The target was a bacterial DNA polymerase beta domain protein region, with the sequence: MAERKSTNKLSATKAKQDSLETMLQSLKESLPELQARYGVKSLGIFSSYVHGQQKKGSDLDLLVEFNEQAPVTLVGFVRLERELGKVVGRKVDLVERDTLKPVIGKRILEELIPV

The starting binder was a nanobody, numbered sequentially along its chain: QVQLQESGGGLVQAGGSLRLSCAASGNTDSINIMGWYRQAPGKERELVAGISGKRGPDYADSVKGRFTISRDNAKNTVYLQMNSLKPEDTAVYYCAVRVLSYGATPPSQTYWGQGTQVTVSS

The two are predicted to dock like this:
Amino acid sequence: MAERKSTNKLSATKAKQDSLETMLQSLKESLPELQARYGVKSLGIFSSYVHGQQKKGSDLDLLVEFNEQAPVTLVGFVRLERELGKVVGRKVDLVERDTLKPVIGKRILEELIPV
Amino acid sequence: QVQLQESGGGLVQAGGSLRLSCAASGNTDSINIMGWYRQAPGKERELVAGISGKRGPDYADSVKGRFTISRDNAKNTVYLQMNSLKPEDTAVYYCAVRVLSYGATPPSQTYWGQGTQVTVSS
Repeated sequence: MAERKSTNKLSATKAKQDSLETMLQSLKESLPELQARYGVKSLGIFSSYVHGQQKKGSDLDLLVEFNEQAPVTLVGFVRLERELGKVVGRKVDLVERDTLKPVIGKRILEELIPV
Repeated sequence: QVQLQESGGGLVQAGGSLRLSCAASGNTDSINIMGWYRQAPGKERELVAGISGKRGPDYADSVKGRFTISRDNAKNTVYLQMNSLKPEDTAVYYCAVRVLSYGATPPSQTYWGQGTQVTVSS
């Protein structure tokens, strides 16, 4: 009984871990091109996927920082968000580091998984 | 939780003007971005105009010089003034707001209005 219950939990946990790792790998593969096109300095995953609390179809929360001279406009930011969604195969909620209030920013940075 | 109340759509002749408005209510303290999207039949929804504290106002190339976004922070309301309207502007226009609220699940949430039809006749 315990082993069967543990096997079911392990299988579900492994599927969640594999999905996150697959998305992270896709992001890492795309990052150099995105850095060149958008001036991305850093990219990280946070929120529900870091905590294993994601549900099927949950948005992926990404934190972005741009190089100082990046020419990103608001329209460009939304375009980047859409492209990241295509890279990972689900809706992305892109958050810019510089727009975070200090308390929220500190909490997000503490849990961030860098790409 | 944010609720959006849109208004101002309708039928107008080419060259005419319309003004859309979208009032946000509820937990609006952490609204980060407010904007207007549009979706024509068979096309993807696209950002038309947006405003944020850091980046804005900003516009899609197809509407620059014709559309003006503005925000009344006291009312948490965003407006889209659409001038020199063309038949190609015909679409359902959606108000959207993005809220950042750490401790919520998810901590970043986008809320959408119900959409308002804009039809520009030639």

All structures and binding outcomes described here came from computational prediction, not from measurement.

The G50S variant with R55K and R98E, written G50→S/R55→K/R98→E, showed greatly reduced predicted binding and could not be placed reliably on the target. In the parent, R55 of CDR2 formed a salt bridge with target E96, and R98 of CDR3 formed one with target E81. Glutamate at 98 may have turned attraction into repulsion, although the replacements were not separated.

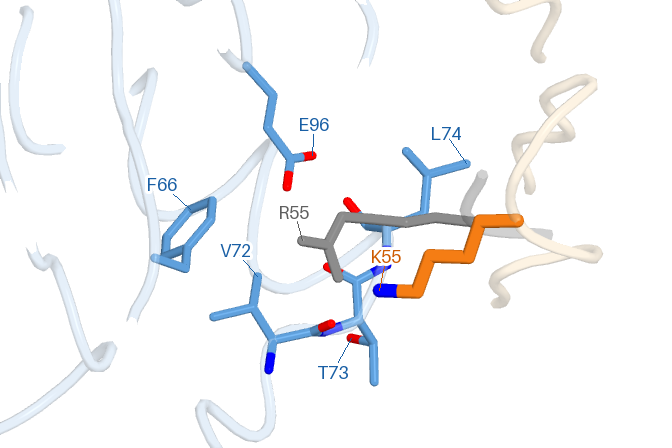
R55→K, overlaid on the parent's pose near target V72, T73, L74 and E96, with the old side chain gray, the new one orange and target residues blue. In every panel, a dashed line is a polar contact in that particular model; the text follows the consensus of the predictions, so the two can differ.

Applied to the same parent, Y102→F was predicted to be neutral for binding. This CDR3 tyrosine had rested against target I104, R107 and I108. Phenylalanine kept both isoleucines and exchanged R107 for target V95 and L100, suggesting that the hydroxyl was dispensable.

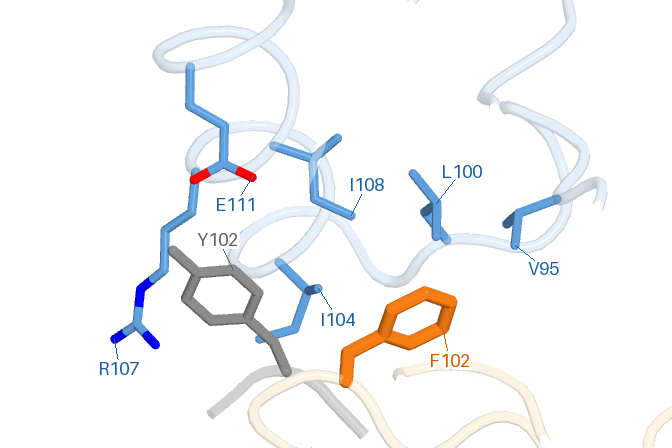
Y102→F with target V95, L100, I104, R107 and I108.

Under N32→Q/I51→Y/R98→K, modelled binding was essentially unaffected. K98 preserved the salt bridge to target E81 and also reached D93 and the L94 backbone, so lysine appeared an adequate substitute. Q32 in CDR1 met target V95 and Y51 remained peripheral, while binder K54 lost its hold on target E96.

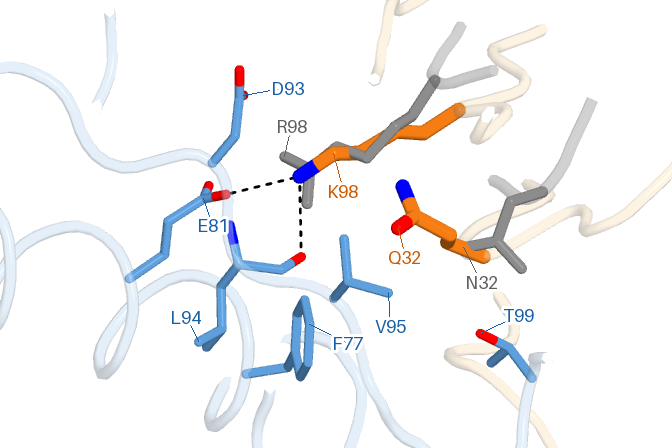
R98→K and N32→Q with target E81, D93, L94 and V95.

When R55→M/R98→S/S108→D was introduced, predicted binding declined sharply, leaving no dependable arrangement to inspect. Both arginines that had paired with target glutamates were gone, and an aspartate replaced a serine lying near target D93. A poorer charge match was a plausible cause.

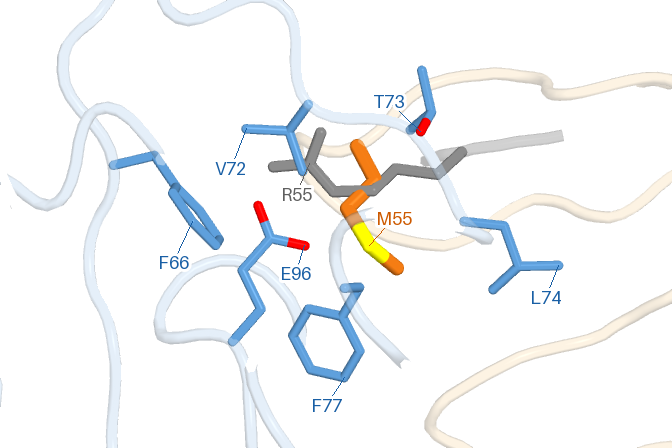
R55→M with target V72, T73, L74 and E96.

The Y102→Q/P107→T variant showed improved predicted binding and became the parent. Q102 traded the ring's contacts for hydrogen bonds to the backbone of target T99 and K101, a loop whose exposed peptide groups could suit an amide. T107 gave up the proline's contacts with target F46, S47 and D61, but binder P106 now met F46. The gain could have come from either replacement.

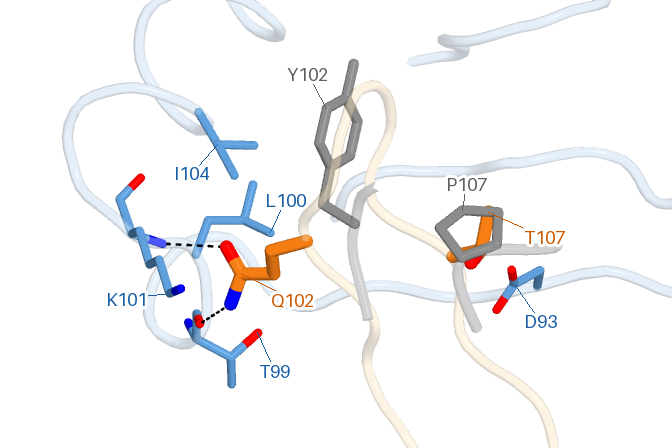
Y102→Q and P107→T, with the old binder overlaid on the new pose, near target D93, T99, L100 and K101.

Applied to this parent, Q102→Y/A104→P/T110→I was predicted to be detrimental. The restored tyrosine kept the hydrogen bond to target K101 but not that to T99, and binder P106 left target F46. P104 retained a backbone bond to target R107 and position 110 stayed out of contact, making the loss of glutamine a reasonable but unproven explanation.

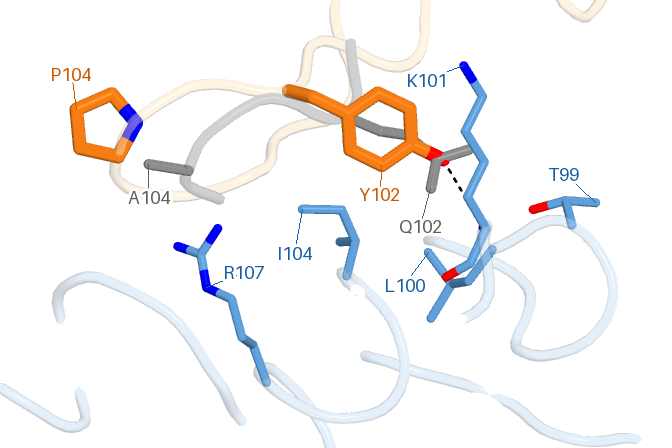
Q102→Y and A104→P with target T99, K101, I104 and R107.

Under S108→V, computed binding was better, and the replacement was retained. The CDR3 serine had made a backbone hydrogen bond to target D93; valine instead lay against that residue, and binder R98 gained a bond to the target L94 backbone. The small branched side chain may have seated the loop more snugly against this strand.

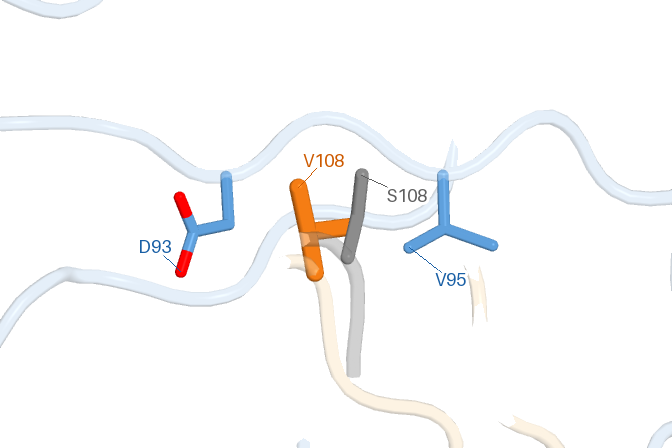
S108→V with target D93 and V95.

When K54→R/R55→Y/T110→Y was introduced, predicted binding improved, giving a new parent. R54 kept the salt bridges to target E96 and D98 and added contact with T99. Y55 gave up a salt bridge to E96 and a bond to the V72 backbone, but hydrogen-bonded to E96 and spread over V72, T73, L74 and F77, a largely nonpolar patch suited to a ring. Y110 reached target E81 with a hydrogen bond that threonine had not made.

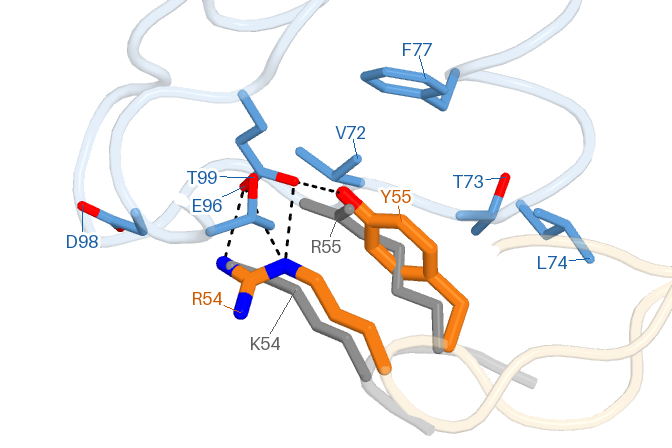
R55→Y and K54→R with target V72, T73, L74, F77, E96, D98 and T99.

The N32→D/V99→T/P106→V variant showed improved predicted binding and was carried forward. Positions 32 and 99 made no lasting contact before or after. V106 kept the proline's contacts with target F46, L100, I104 and I108 and added V95. Better filling of this hydrophobic cluster was the likeliest explanation, though indirect effects on the loops remained possible.

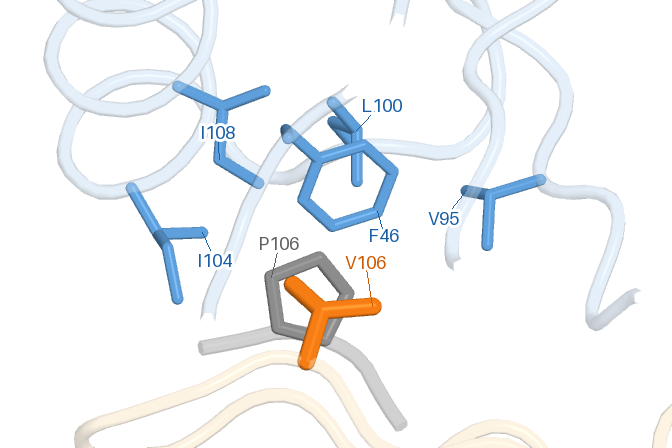
P106→V with target F46, V95, L100, I104 and I108.

Applied to that parent, I33→K was predicted to be neutral and was not kept. The CDR1 lysine maintained contact with target L74, reached F77 and formed a salt bridge with E96. However, binder D32 came close to the like-charged E96, and framework E44 lost its salt bridge to target K86. These changes may have cancelled out.

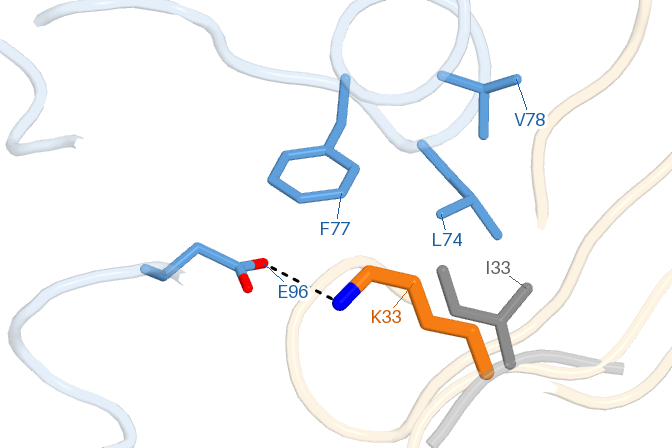
I33→K with target L74, F77 and E96.

Under Y55→I/R98→T/Q102→Y, modelled binding was far worse. I55 retained only target L74 from the tyrosine's broad patch, T98 lost both E81 and the L94 backbone, and Y102 no longer hydrogen-bonded to K101. With several anchors disturbed together, none could be blamed alone.

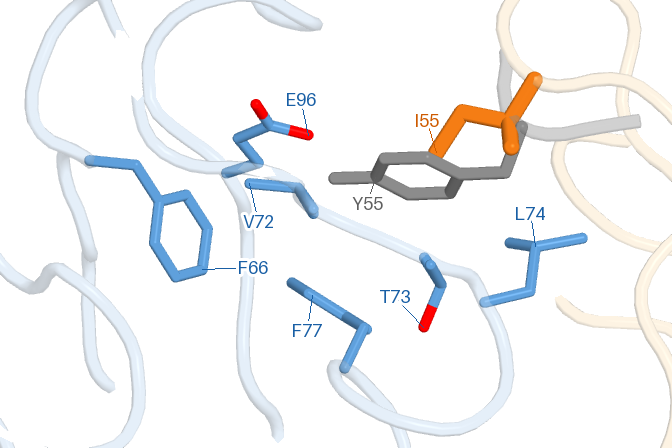
Y55→I with target V72, T73, L74, F77 and E96.

When Y55→F/Y59→E/Y110→W was introduced, predicted binding held steady. F55 covered the same patch without the hydrogen bond to target E96, W110 lost the bond to E81, and position 59 still only grazed V75. The ring at 55 therefore seemed more important than either tyrosine's hydroxyl.

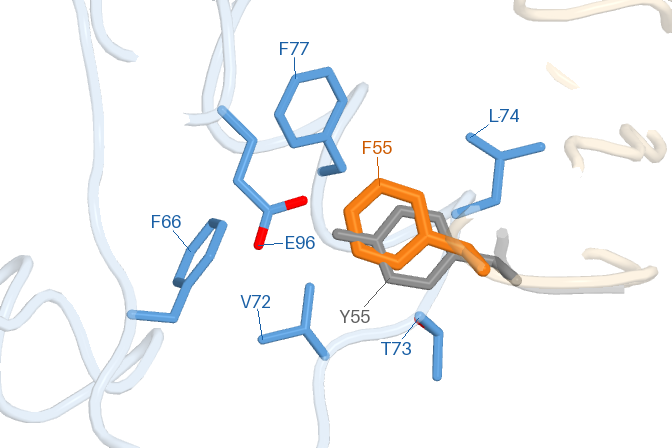
Y55→F with target V72, T73, L74, F77 and E96.

The I33→M/I51→T/R98→Y variant showed reduced predicted binding. M33 added contact with target F77, and T51 stayed at the margin. Y98 still bonded to the target L94 backbone but could not form the salt bridge to E81, and binder R54 lost its pairing with D98. The result was again consistent with a need for positive charge at 98.

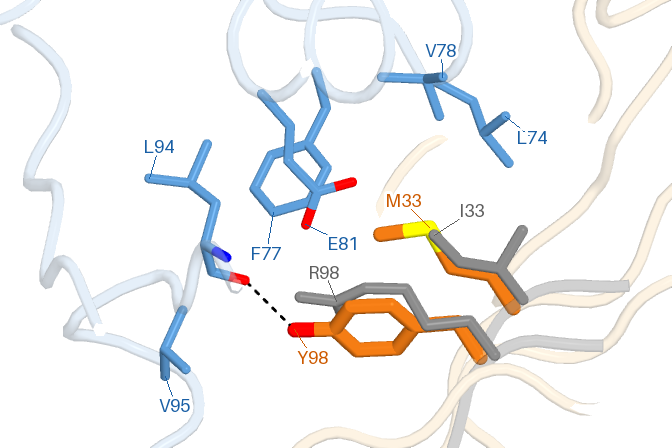
R98→Y and I33→M with target L74, F77, E81 and L94.

Applied to the unchanged parent, L100→V/A104→Y was predicted to be neutral. The shorter valine no longer reached target V95, while Y104 bonded to target R107 through its backbone, an interaction that requires no aromatic ring. Either these contacts mattered little or their effects offset each other.

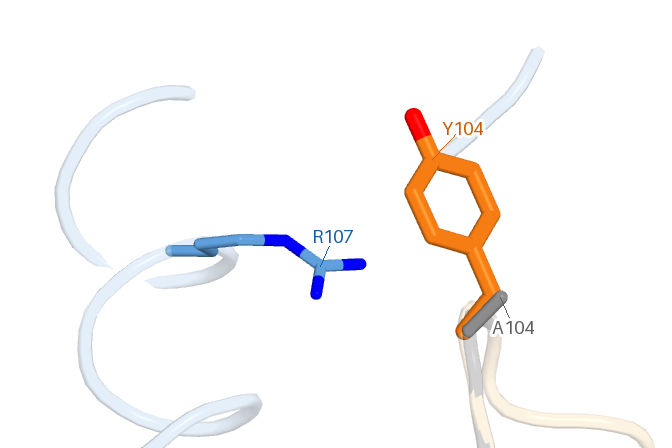
A104→Y with target R107.

Under R54→K/T105→G/Y110→W, computed binding was essentially unaffected. Lysine preserved the salt bridges to target E96 and D98, suggesting that either basic residue served. G105 lost only a glancing contact with target I104, and W110 again gave up the hydrogen bond to E81 without evident cost.

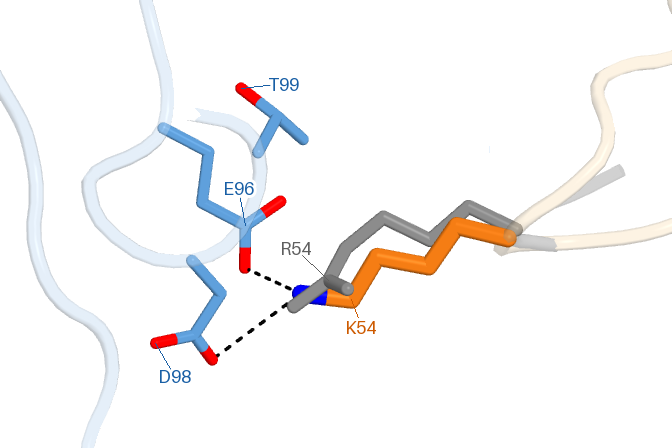
R54→K with target E96, D98 and T99.

When G50→A/V106→Y/V108→L was introduced, predicted binding fell steeply. A50 pressed against target L74, Y106 lost target L100, and L108 stayed on D93, while binder Y55 slipped from T73 and F77. Every replacement added bulk, so crowding was plausible, although the modest contact changes did not fully explain the decline.

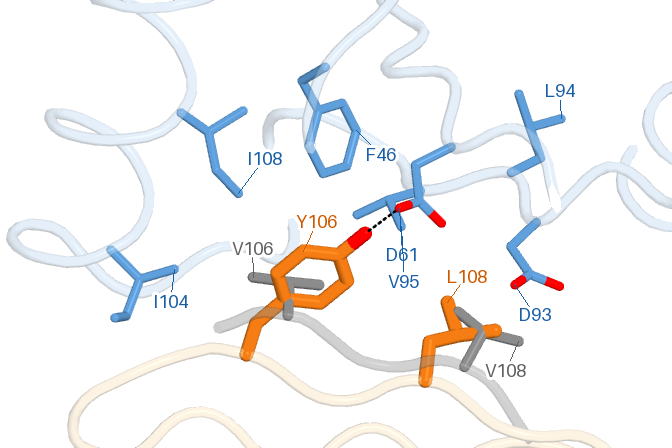
V106→Y and V108→L with target F46, D93, V95, I104 and I108.

The G50→H/D58→N/V106→I variant showed greatly reduced predicted binding. In the parent, D58 of CDR2 hydrogen-bonded to target T73 and the backbone of L74 and V75, where the start of a helix offers amide groups suited to a carboxylate. N58 lost all these bonds, H50 pushed against L74 and V78, and I106 lost V95. The missing charge, the added bulk or both may have unseated CDR2.

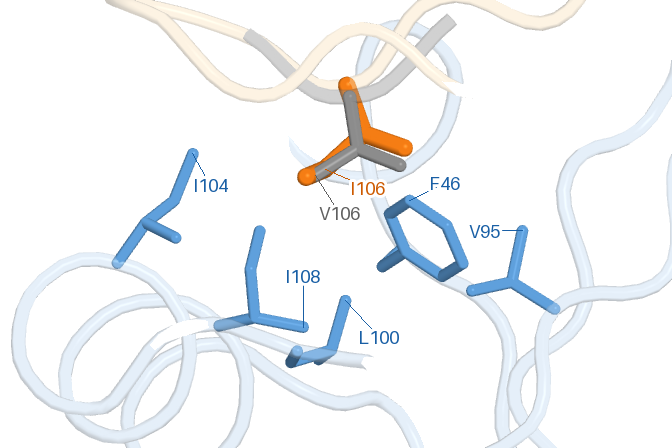
V106→I with target F46, V95, L100, I104 and I108.

The best design overall was therefore the parent established by N32→D/V99→T/P106→V, which also carried K54→R, R55→Y, Q102, T107, V108 and Y110 from earlier variants. It had a confidently modelled interface and was predicted to bind far better than the starting nanobody. Its sequence was: QVQLQESGGGLVQAGGSLRLSCAASGNTDSIDIMGWYRQAPGKERELVAGISGRYGPDYADSVKGRFTISRDNAKNTVYLQMNSLKPEDTAVYYCAVRTLSQGATVTVQYYWGQGTQVTVSS

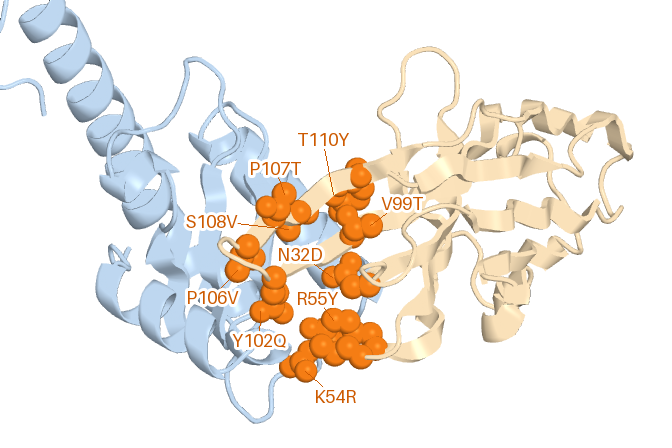
The final complex, with the target pale blue, the binder pale orange and side chains that differ from the start as orange spheres.

For this target, the predictions favored covering two hydrophobic patches while matching the neighboring acids. An aromatic ring at binder position 55 suited target V72, L74 and F77, and valine at 106 suited the cluster of F46, V95, L100, I104 and I108. Arginine or lysine served at 54, facing E96 and D98, and at 98, facing E81. Aspartate at 58 and glutamine at 102 supplied hydrogen bonds to the target backbone. Valine at 108, against D93, was the only replacement predicted to help on its own. Binder positions 33, 100, 104 and 110 appeared more tolerant.

The predictions argued against removing the positive charge at 98 or adding a side chain at G50, beside target L74, since every such variant fared worse. They also cast doubt on larger residues at 106 and 108, and on losing the ring at 55 or the carboxylate at 58. All these cautions rested on combined replacements, so the share of each remained uncertain.